# Fitting a minibinder to an RNA polymerase sigma factor

The target is a Planctomycetota RNA polymerase sigma factor, or possibly one domain of it.

Target sequence: MQENLERKLVEAALGGDIENFGELCRRYYAVTVAIAYSILSDHQLAEDAAQESLAKALVNLKNLKNRTRFAPWLAAICRNTAKDMIAARARHISTEDLSQVAQKNNDDENNRAIRRAIEQLPNAAKELIVLRYYNNLSYDQIASILGISRAAVNGRLARAKRKMAKYLKRNGFSESEL

Starting binder: MSDLKNLSPREAVKKFLKLGIENGDEGALDFVIAFILGLAMSNDPEIRDALIKAARTGDKELFDEAMKKLRKQ

The predicted pose of the binder on its target:
């Protein structure tokens, strides 16, 4: 459904039309944030990774061999960018991080179990859960973005949902939590 | 069930999780997952308060509006 318009936007952007790449960015910004969040588990870092990923996509757009695969190609750039940010921060645990640690946020202790229900998922499962429930994308849209079958989306989401439900039940969100 | 307006976030999650797991209500499970994500990804207290209020009242429109605002950030 979106494939024909997306292909035309990619082809126009390759022809030098910056406005068409801007439209791709507008279409894919929220998705790119979701993919980065699935790895980074931090919304601000995910936005940073999304911006960097879109910039990398612009610079490397000529290297996209199959113009109908822009979304899966962008998703791969995003995952790699997020992983690189993790590696860079681990190498630079420094005085900058000490300052951030000293200013611990007023995070609600009640949110700890809620956050862990998502964070305990494998990254690929988190990605699907975020795209489905945060971005409110259809199974077909998710399949197109990730370059996998609709059946794979359905099966993997069902498994991820079961993992989340089991975690919440085990960690005191069921009626029998005592 | 008489007064959803007074449910805490934890109590709201417990109620909908019970419906989703024990009664096979996929809609309740889907709602719990979306609610959890909204809380996890939001740093804006106003958005978090709106999500909690939506859960207390069952107000789907309020929930959808809060999620739209969150996604624009």
């Amino acid at each position: 459904m979106q494939e024909n318009l997306e292909r035309k936007l990619v082809e126009a952007a390759l022809g030098g039309d910056i406005e068409n790449f801007g439209e791709l960015c507008r279409r894919y910004y929220a998705v790119t944030v979701a993919i980065a969040y699935s790895i980074l588990s931090d919304h601000q870092l995910a936005e940073d990774a999304a911006q960097e990923s879109l910039a990398k996509a612009l610079v490397n757009l000529k290297n996209l061999k199959n113009r109908t695969r822009f979304a899966p190609w962008l998703a791969a750039i995003c995952r790699n960018t997020a992983k690189d940010m993790i590696a860079a921060r681990a190498r630079h645990i420094s005085t900058e991080d000490l300052s951030q640690v000293a200013q611990k946020n007023n995070d609600d202790e009640n949110n700890r179990a809620i956050r862990r229900a998502i964070e305990q998922l494998p990254n690929a499962a988190k990605e699907l859960i975020v795209l489905r429930y945060y971005n409110n994308l259809s199974y077909d849209q998710i399949a197109s973005i990730l370059g996998i079958s609709r059946a794979a989306v359905n099966g993997r989401l069902a498994r991820a949902k079961r993992k989340m439900a089991k975690y919440l039940k085990r960690n005191g969100f069921s009626e029998s939590e005592l | 069930m008489s007064d959803l307006k007074n449910l805490s976030p934890r109590e709201a999650v417990k109620k909908f999780l019970k419906l989703g797991i024990e009664n096979g209500d996929e809609g309740a499970l889907d709602f719990v997952i979306a609610f959890i994500l909204g809380l996890a990804m939001s740093n804006d207290p106003e958005i978090r308060d709106a999500l909690i209020k939506a859960a207390r009242t069952g107000d789907k429109e309020l929930f959808d509006e809060a999620m739209k605002k969150l996604r624009k950030q």

The site is mostly helical, mixing nonpolar and aromatic residues such as I118, Y133 and Y134 with charged ones such as R115 and K161, while a loop supplies F173. The binder has 73 residues in four helices and their connecting loops, so three-digit numbers always belong to the target, and other target residues are identified as such. All structures and outcomes here are computed predictions, not measurements. Each trial alters the incumbent, the best design so far.

## K14R+I33E+L70F

K14 on helix 1 touches F173, I33 on helix 2 lies among I129, Y133, K161 and M164, and L70 on helix 4 meets Y134. Is K14R+I33E+L70F expected to enhance or reduce affinity?

It is expected to reduce it greatly, leaving no reliable pose. Burying glutamate at position 33 is a plausible cause, though the changes are not separated.

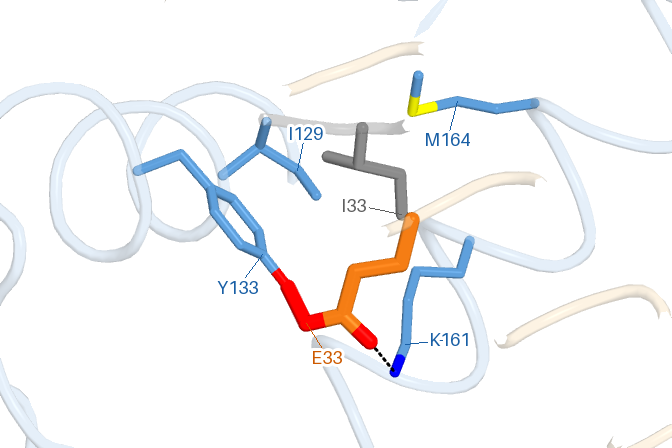
I33E beside target I129, Y133, K161 and M164, with the old side chain gray, the new one orange and target residues blue. Each close-up shows one of several predicted models, with close polar atoms joined by dashes; a bond that most other predictions lack is treated as absent in the text.

## L29R

L29 on helix 2 grazes K161 and A165. Does L29R impair predicted binding?

Yes, severely, and the binder's placement becomes uncertain. Positive charge beside K161 is probably unwelcome, even where contact is light.

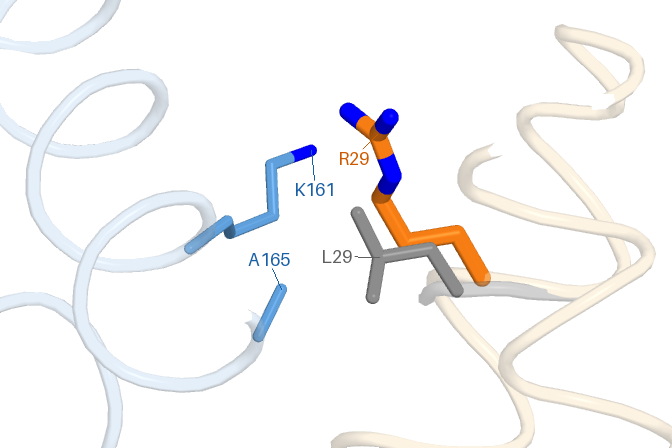
L29R beside target K161 and A165.

## E22I+E26K+L29K

E22 on helix 1 sits near the like-charged E175. On helix 2, E26 forms a salt bridge with K161, which L29 brushes. How should E22I+E26K+L29K rank against the incumbent?

Far below it in predicted binding, with no dependable pose. Two new lysines near K161 suggest repulsion again, compounded by the lost salt bridge.

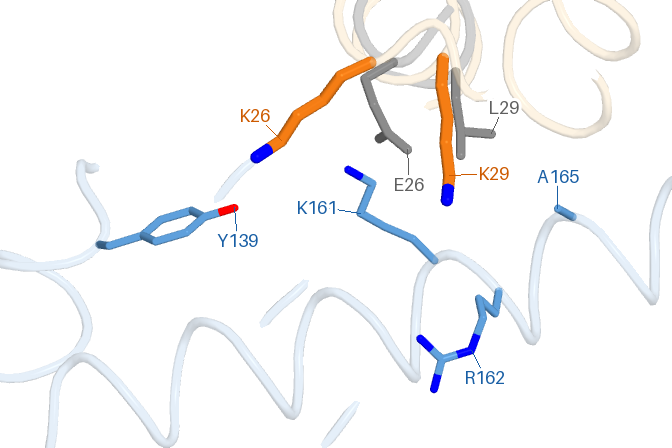
L29K and E26K, overlaid on the earlier pose, near target K161, R162 and A165.

## A40I

A40 on helix 2 hydrogen-bonds to R115 through its backbone. If you are choosing a variant to order, should you expect A40I to bind better or worse?

Better, the prediction says, and it becomes the incumbent. I40 rests against R115 and I118, probably filling space that alanine leaves open. Elsewhere, L29 settles against A165 and M41 loses target H43.

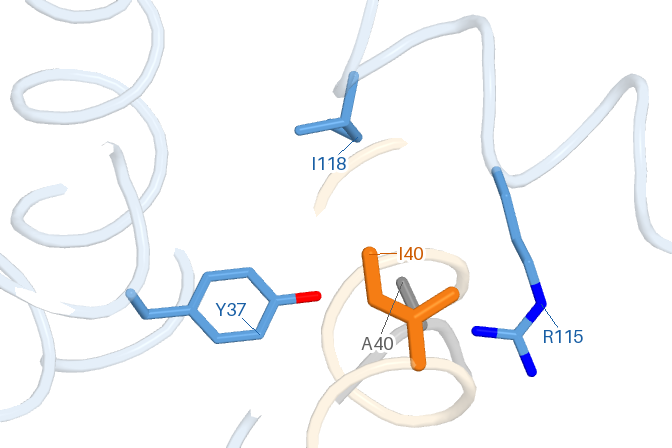
A40I beside target Y37, R115 and I118.

## L37R

The binder's L37 on helix 2 nestles among I118, I129, V130, Y133 and Y134. Is L37R expected to raise or lower affinity?

To lower it sharply, with no trustworthy pose predicted. This largely nonpolar pocket likely cannot accommodate a long, charged side chain.

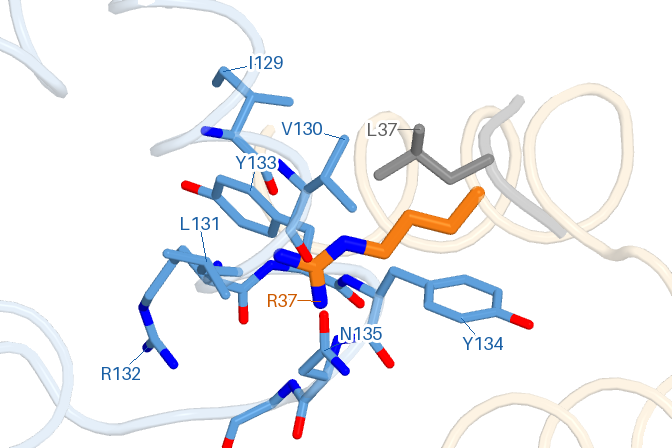
L37R, overlaid on the earlier pose, near target I129, V130, Y133 and Y134.

## R71F

R71 on helix 4 hydrogen-bonds to the backbones of Y133 and Y134 and touches N136. Does R71F impair modelled binding?

Yes, greatly. F71 lies against Y134, N135 and N136, but its ring cannot donate those hydrogen bonds, which probably explains the loss.

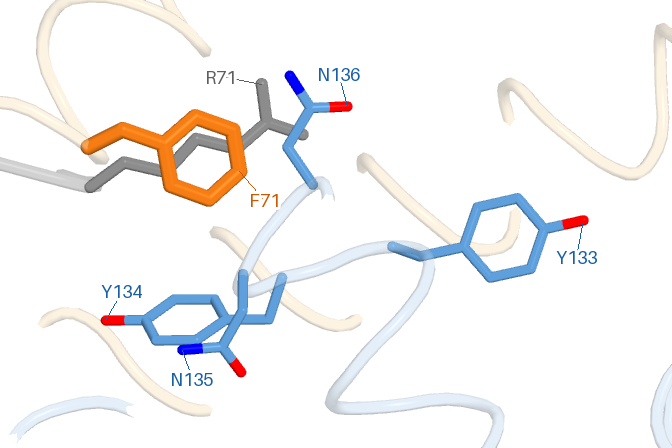
R71F beside target Y133, Y134, N135 and N136.

## K18W+I33Y+M41S

K18 on helix 1 touches L178. On helix 2, I33 meets I129, Y133 and M164, and M41 meets target Y37, V130 and Y134. Where should K18W+I33Y+M41S rank?

Far below the incumbent, without a credible predicted pose. Tyrosine may crowd one pocket while serine underfills another.

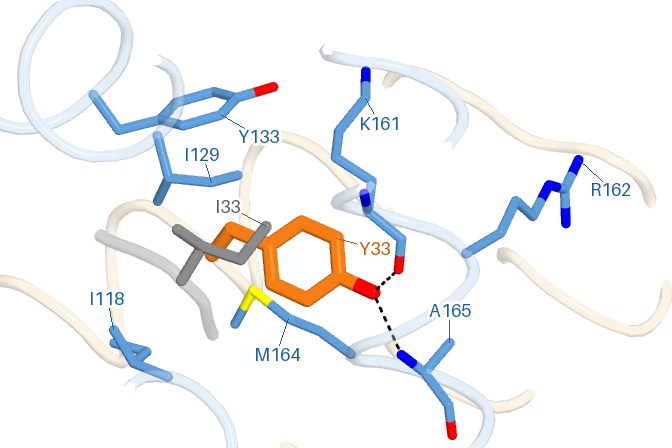
I33Y among target I129, Y133, K161 and M164.

## V13E+L17M+I36R

V13 and L17 on helix 1 touch F173. V13 also meets I114, which I36 on helix 2 covers along with I118. Would you expect V13E+L17M+I36R to bind better or worse?

Much worse, by prediction, and the pose shifts. M17 keeps F173, but E13 only skims it. R36 gains a salt bridge to D108 and a hydrogen bond to N111 while losing I118. These polar contacts apparently cannot replace nonpolar packing.

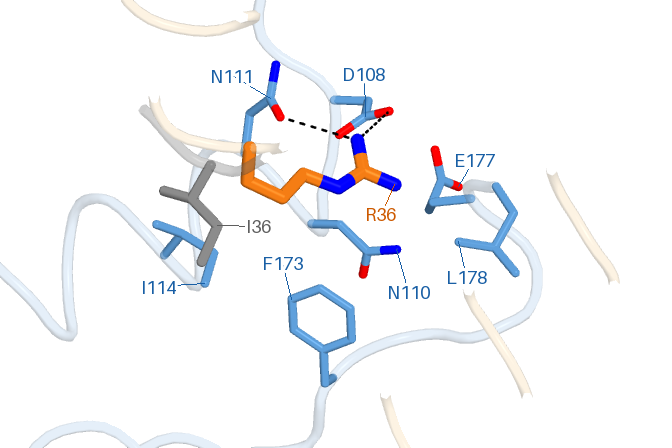
I36R near target D108, N110, N111 and I114.

## M41Y+M67Q

M41 sits against target Y37, V130 and Y134, while M67 on helix 4 grazes Y133. Is M41Y+M67Q expected to strengthen or weaken binding?

To weaken it greatly, and no reliable pose emerges. A rigid ring may not fit where flexible methionine does, although M67Q could contribute.

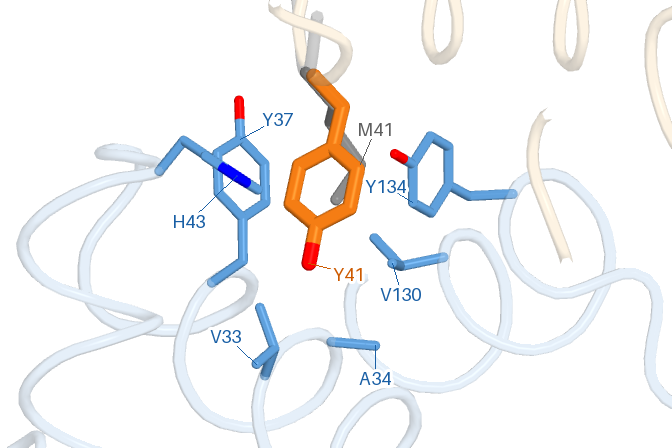
M41Y beside target Y37, H43, V130 and Y134.

## R48K

R48 on helix 3 only just reaches N111. Does R48K impair predicted binding?

No, it stays about the same, and the incumbent is kept. K48 makes no lasting target contact, suggesting a peripheral position that accepts either positive side chain.

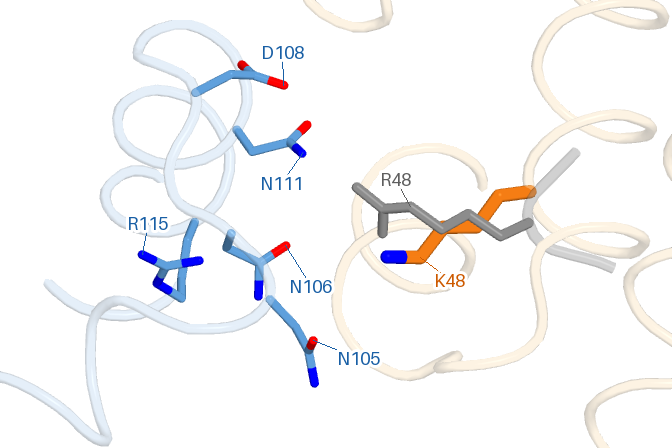
R48K near target D108, N111 and R115.

## V13M+K18R+M41A

V13 touches I114 and F173, K18 touches L178, and M41 spans target Y37, V130 and Y134. How should V13M+K18R+M41A compare with the incumbent?

Its predicted binding falls far below. M13 keeps only I114, A41 keeps only Y134, and R18 brushes E175 and L178. Thinner packing in several places is the likely cost.

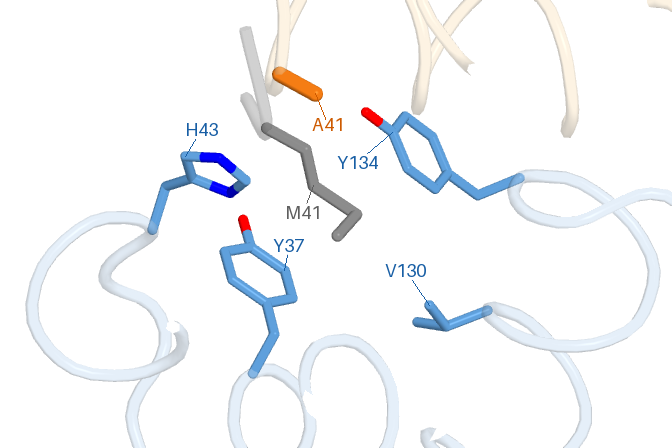
M41A beside target Y37, H43, V130 and Y134.

## V13S+I33E+M41S

V13, I33 and M41 cover patches around F173, I129 and V130, respectively. Before ordering V13S+I33E+M41S, would you predict tighter or weaker binding?

The prediction is far weaker, with the pose unresolved. All three changes put polar groups against largely nonpolar surface, probably giving up much of the benefit of burying it.

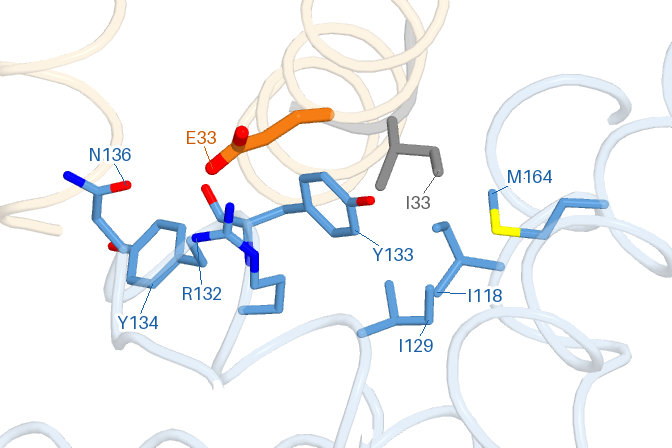
I33E, overlaid on the earlier pose, near target I129, Y133 and M164.

## V13A+I36V+R48Y

V13 and I36 share I114 and reach F173 and I118, respectively, while R48 skims N111. Is V13A+I36V+R48Y expected to enhance or reduce affinity?

A large reduction is expected, and the binder cannot be placed reliably. Shortening two side chains may leave a gap over I114, though the tyrosine cannot be ruled out.

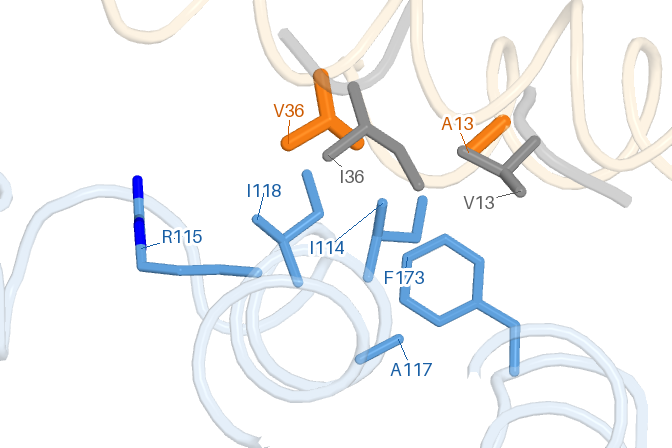
I36V and V13A near target I114, I118 and F173.

## L29F+V32L

On helix 2, L29 now rests on K161 and A165, and V32 grazes L168. Does L29F+V32L impair predicted binding?

No, it improves it, and both changes join the incumbent. F29 keeps the same partners and L32 still only grazes L168, but V13 and L17 now contact L168 too. The added bulk may seat helix 1 more snugly, though neither change is tested alone.

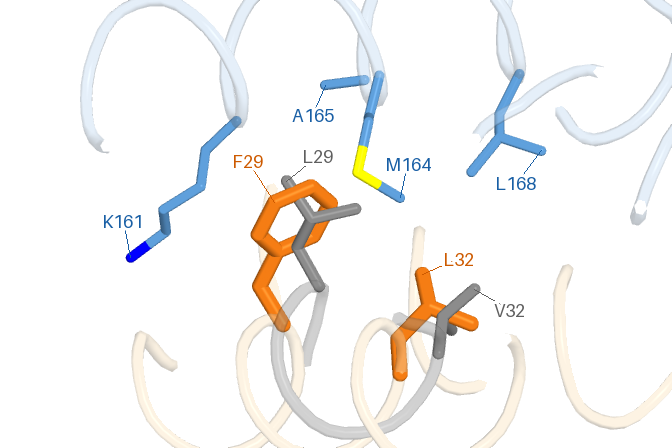
L29F and V32L beside target K161, M164, A165 and L168.

## R10S+K14E+K18Y

On helix 1, R10 touches N110 and F173 and hydrogen-bonds to the G172 backbone. K14 and K18 form salt bridges with E177 and E175, respectively. Where should R10S+K14E+K18Y rank?

Below the incumbent in predicted binding. The pose shifts, the new residues make only glancing contacts, V13 loses L168 and F173, and I40 loses I118. Removing positive charges near this acidic stretch may loosen helix 1.

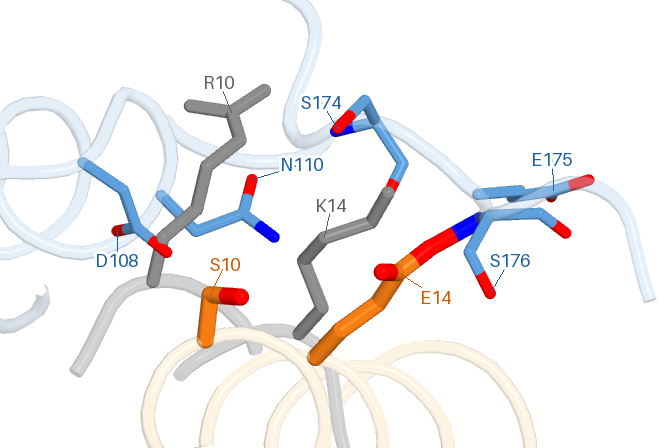
R10S and K14E near target D108, N110 and E175, with the old binder overlaid on the new pose.

## P9A+R10E+N43Q

P9 on helix 1 brushes N111 and I114, R10 meets N110, G172 and F173, and the binder's loop residue N43 has no steady partner. Would you expect P9A+R10E+N43Q to bind better or worse?

Better, according to the prediction, so it becomes the incumbent. E10 hydrogen-bonds to N110 and keeps F173, A9 has no lasting contact, and Q43 skims target H43 and Q44. The new hydrogen bond may help, but the contacts do not settle which change matters.

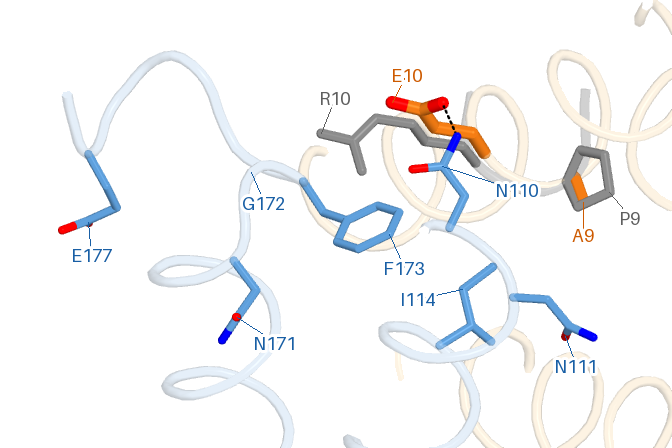
R10E and P9A near target N110, I114, G172 and F173.

## E10R+L17F

E10 engages N110 and F173, while L17 lies against L168, K169 and F173. Is E10R+L17F expected to raise or lower affinity?

Neither is expected, and the incumbent stays. R10 trades the N110 hydrogen bond for one to the G172 backbone, and F17 adds S174 to leucine's partners. The changes may each be neutral or may offset one another.

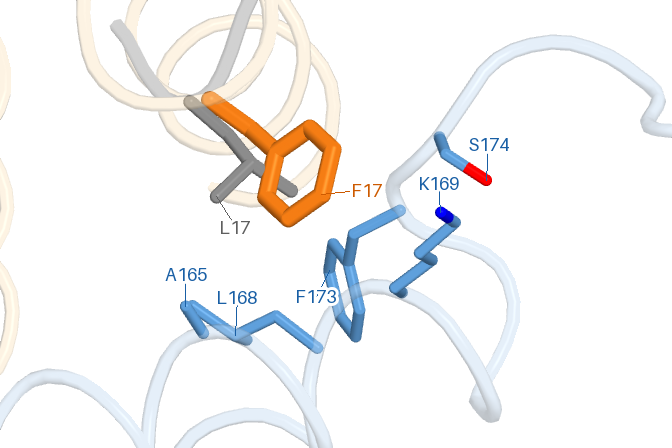
L17F beside target L168, K169, F173 and S174.

## What this target wants

The best design carries P9A+R10E+L29F+V32L+A40I+N43Q. It ranks far above the start in predicted binding, with a confidently modelled interface.

Final binder: MSDLKNLSAEEAVKKFLKLGIENGDEGAFDFLIAFILGLIMSQDPEIRDALIKAARTGDKELFDEAMKKLRKQ

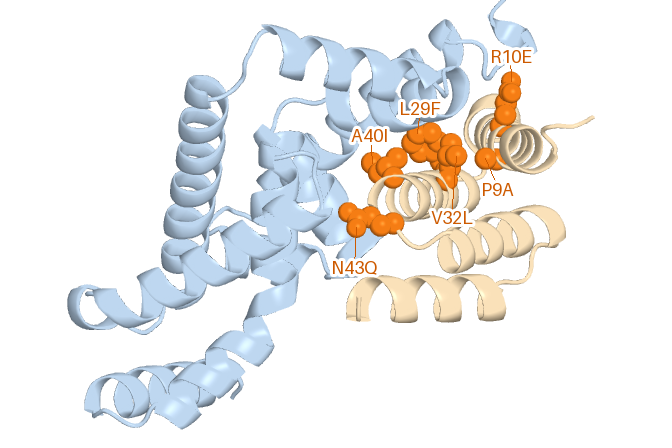
The final complex, with the target pale blue, the binder pale orange and side chains that differ from the start as orange spheres.

The predictions favor a nonpolar face on helix 2. I33, I36, L37 and M41 cover the target surface around I114, I118, I129, Y133 and Y134. Isoleucine at 40 extends that face, and the larger F29 and L32 help as a pair. On helix 1, nonpolar V13 and L17 flank F173.

The favored design also keeps specific polar contacts: D30 pairs with K161 and Y133, and R71 donates a hydrogen bond to the Y134 backbone. Position 10 appears to accept glutamate or arginine, and position 48 accepts lysine or arginine.

The clearest things to avoid are positive charge at 29, arginine in the pocket at 37 and phenylalanine at 71. Combined changes also suggest caution about making the nonpolar face polar, shrinking 13, 36 or 41, placing tyrosine at 33 or 41, and stripping positive charge from 14 and 18.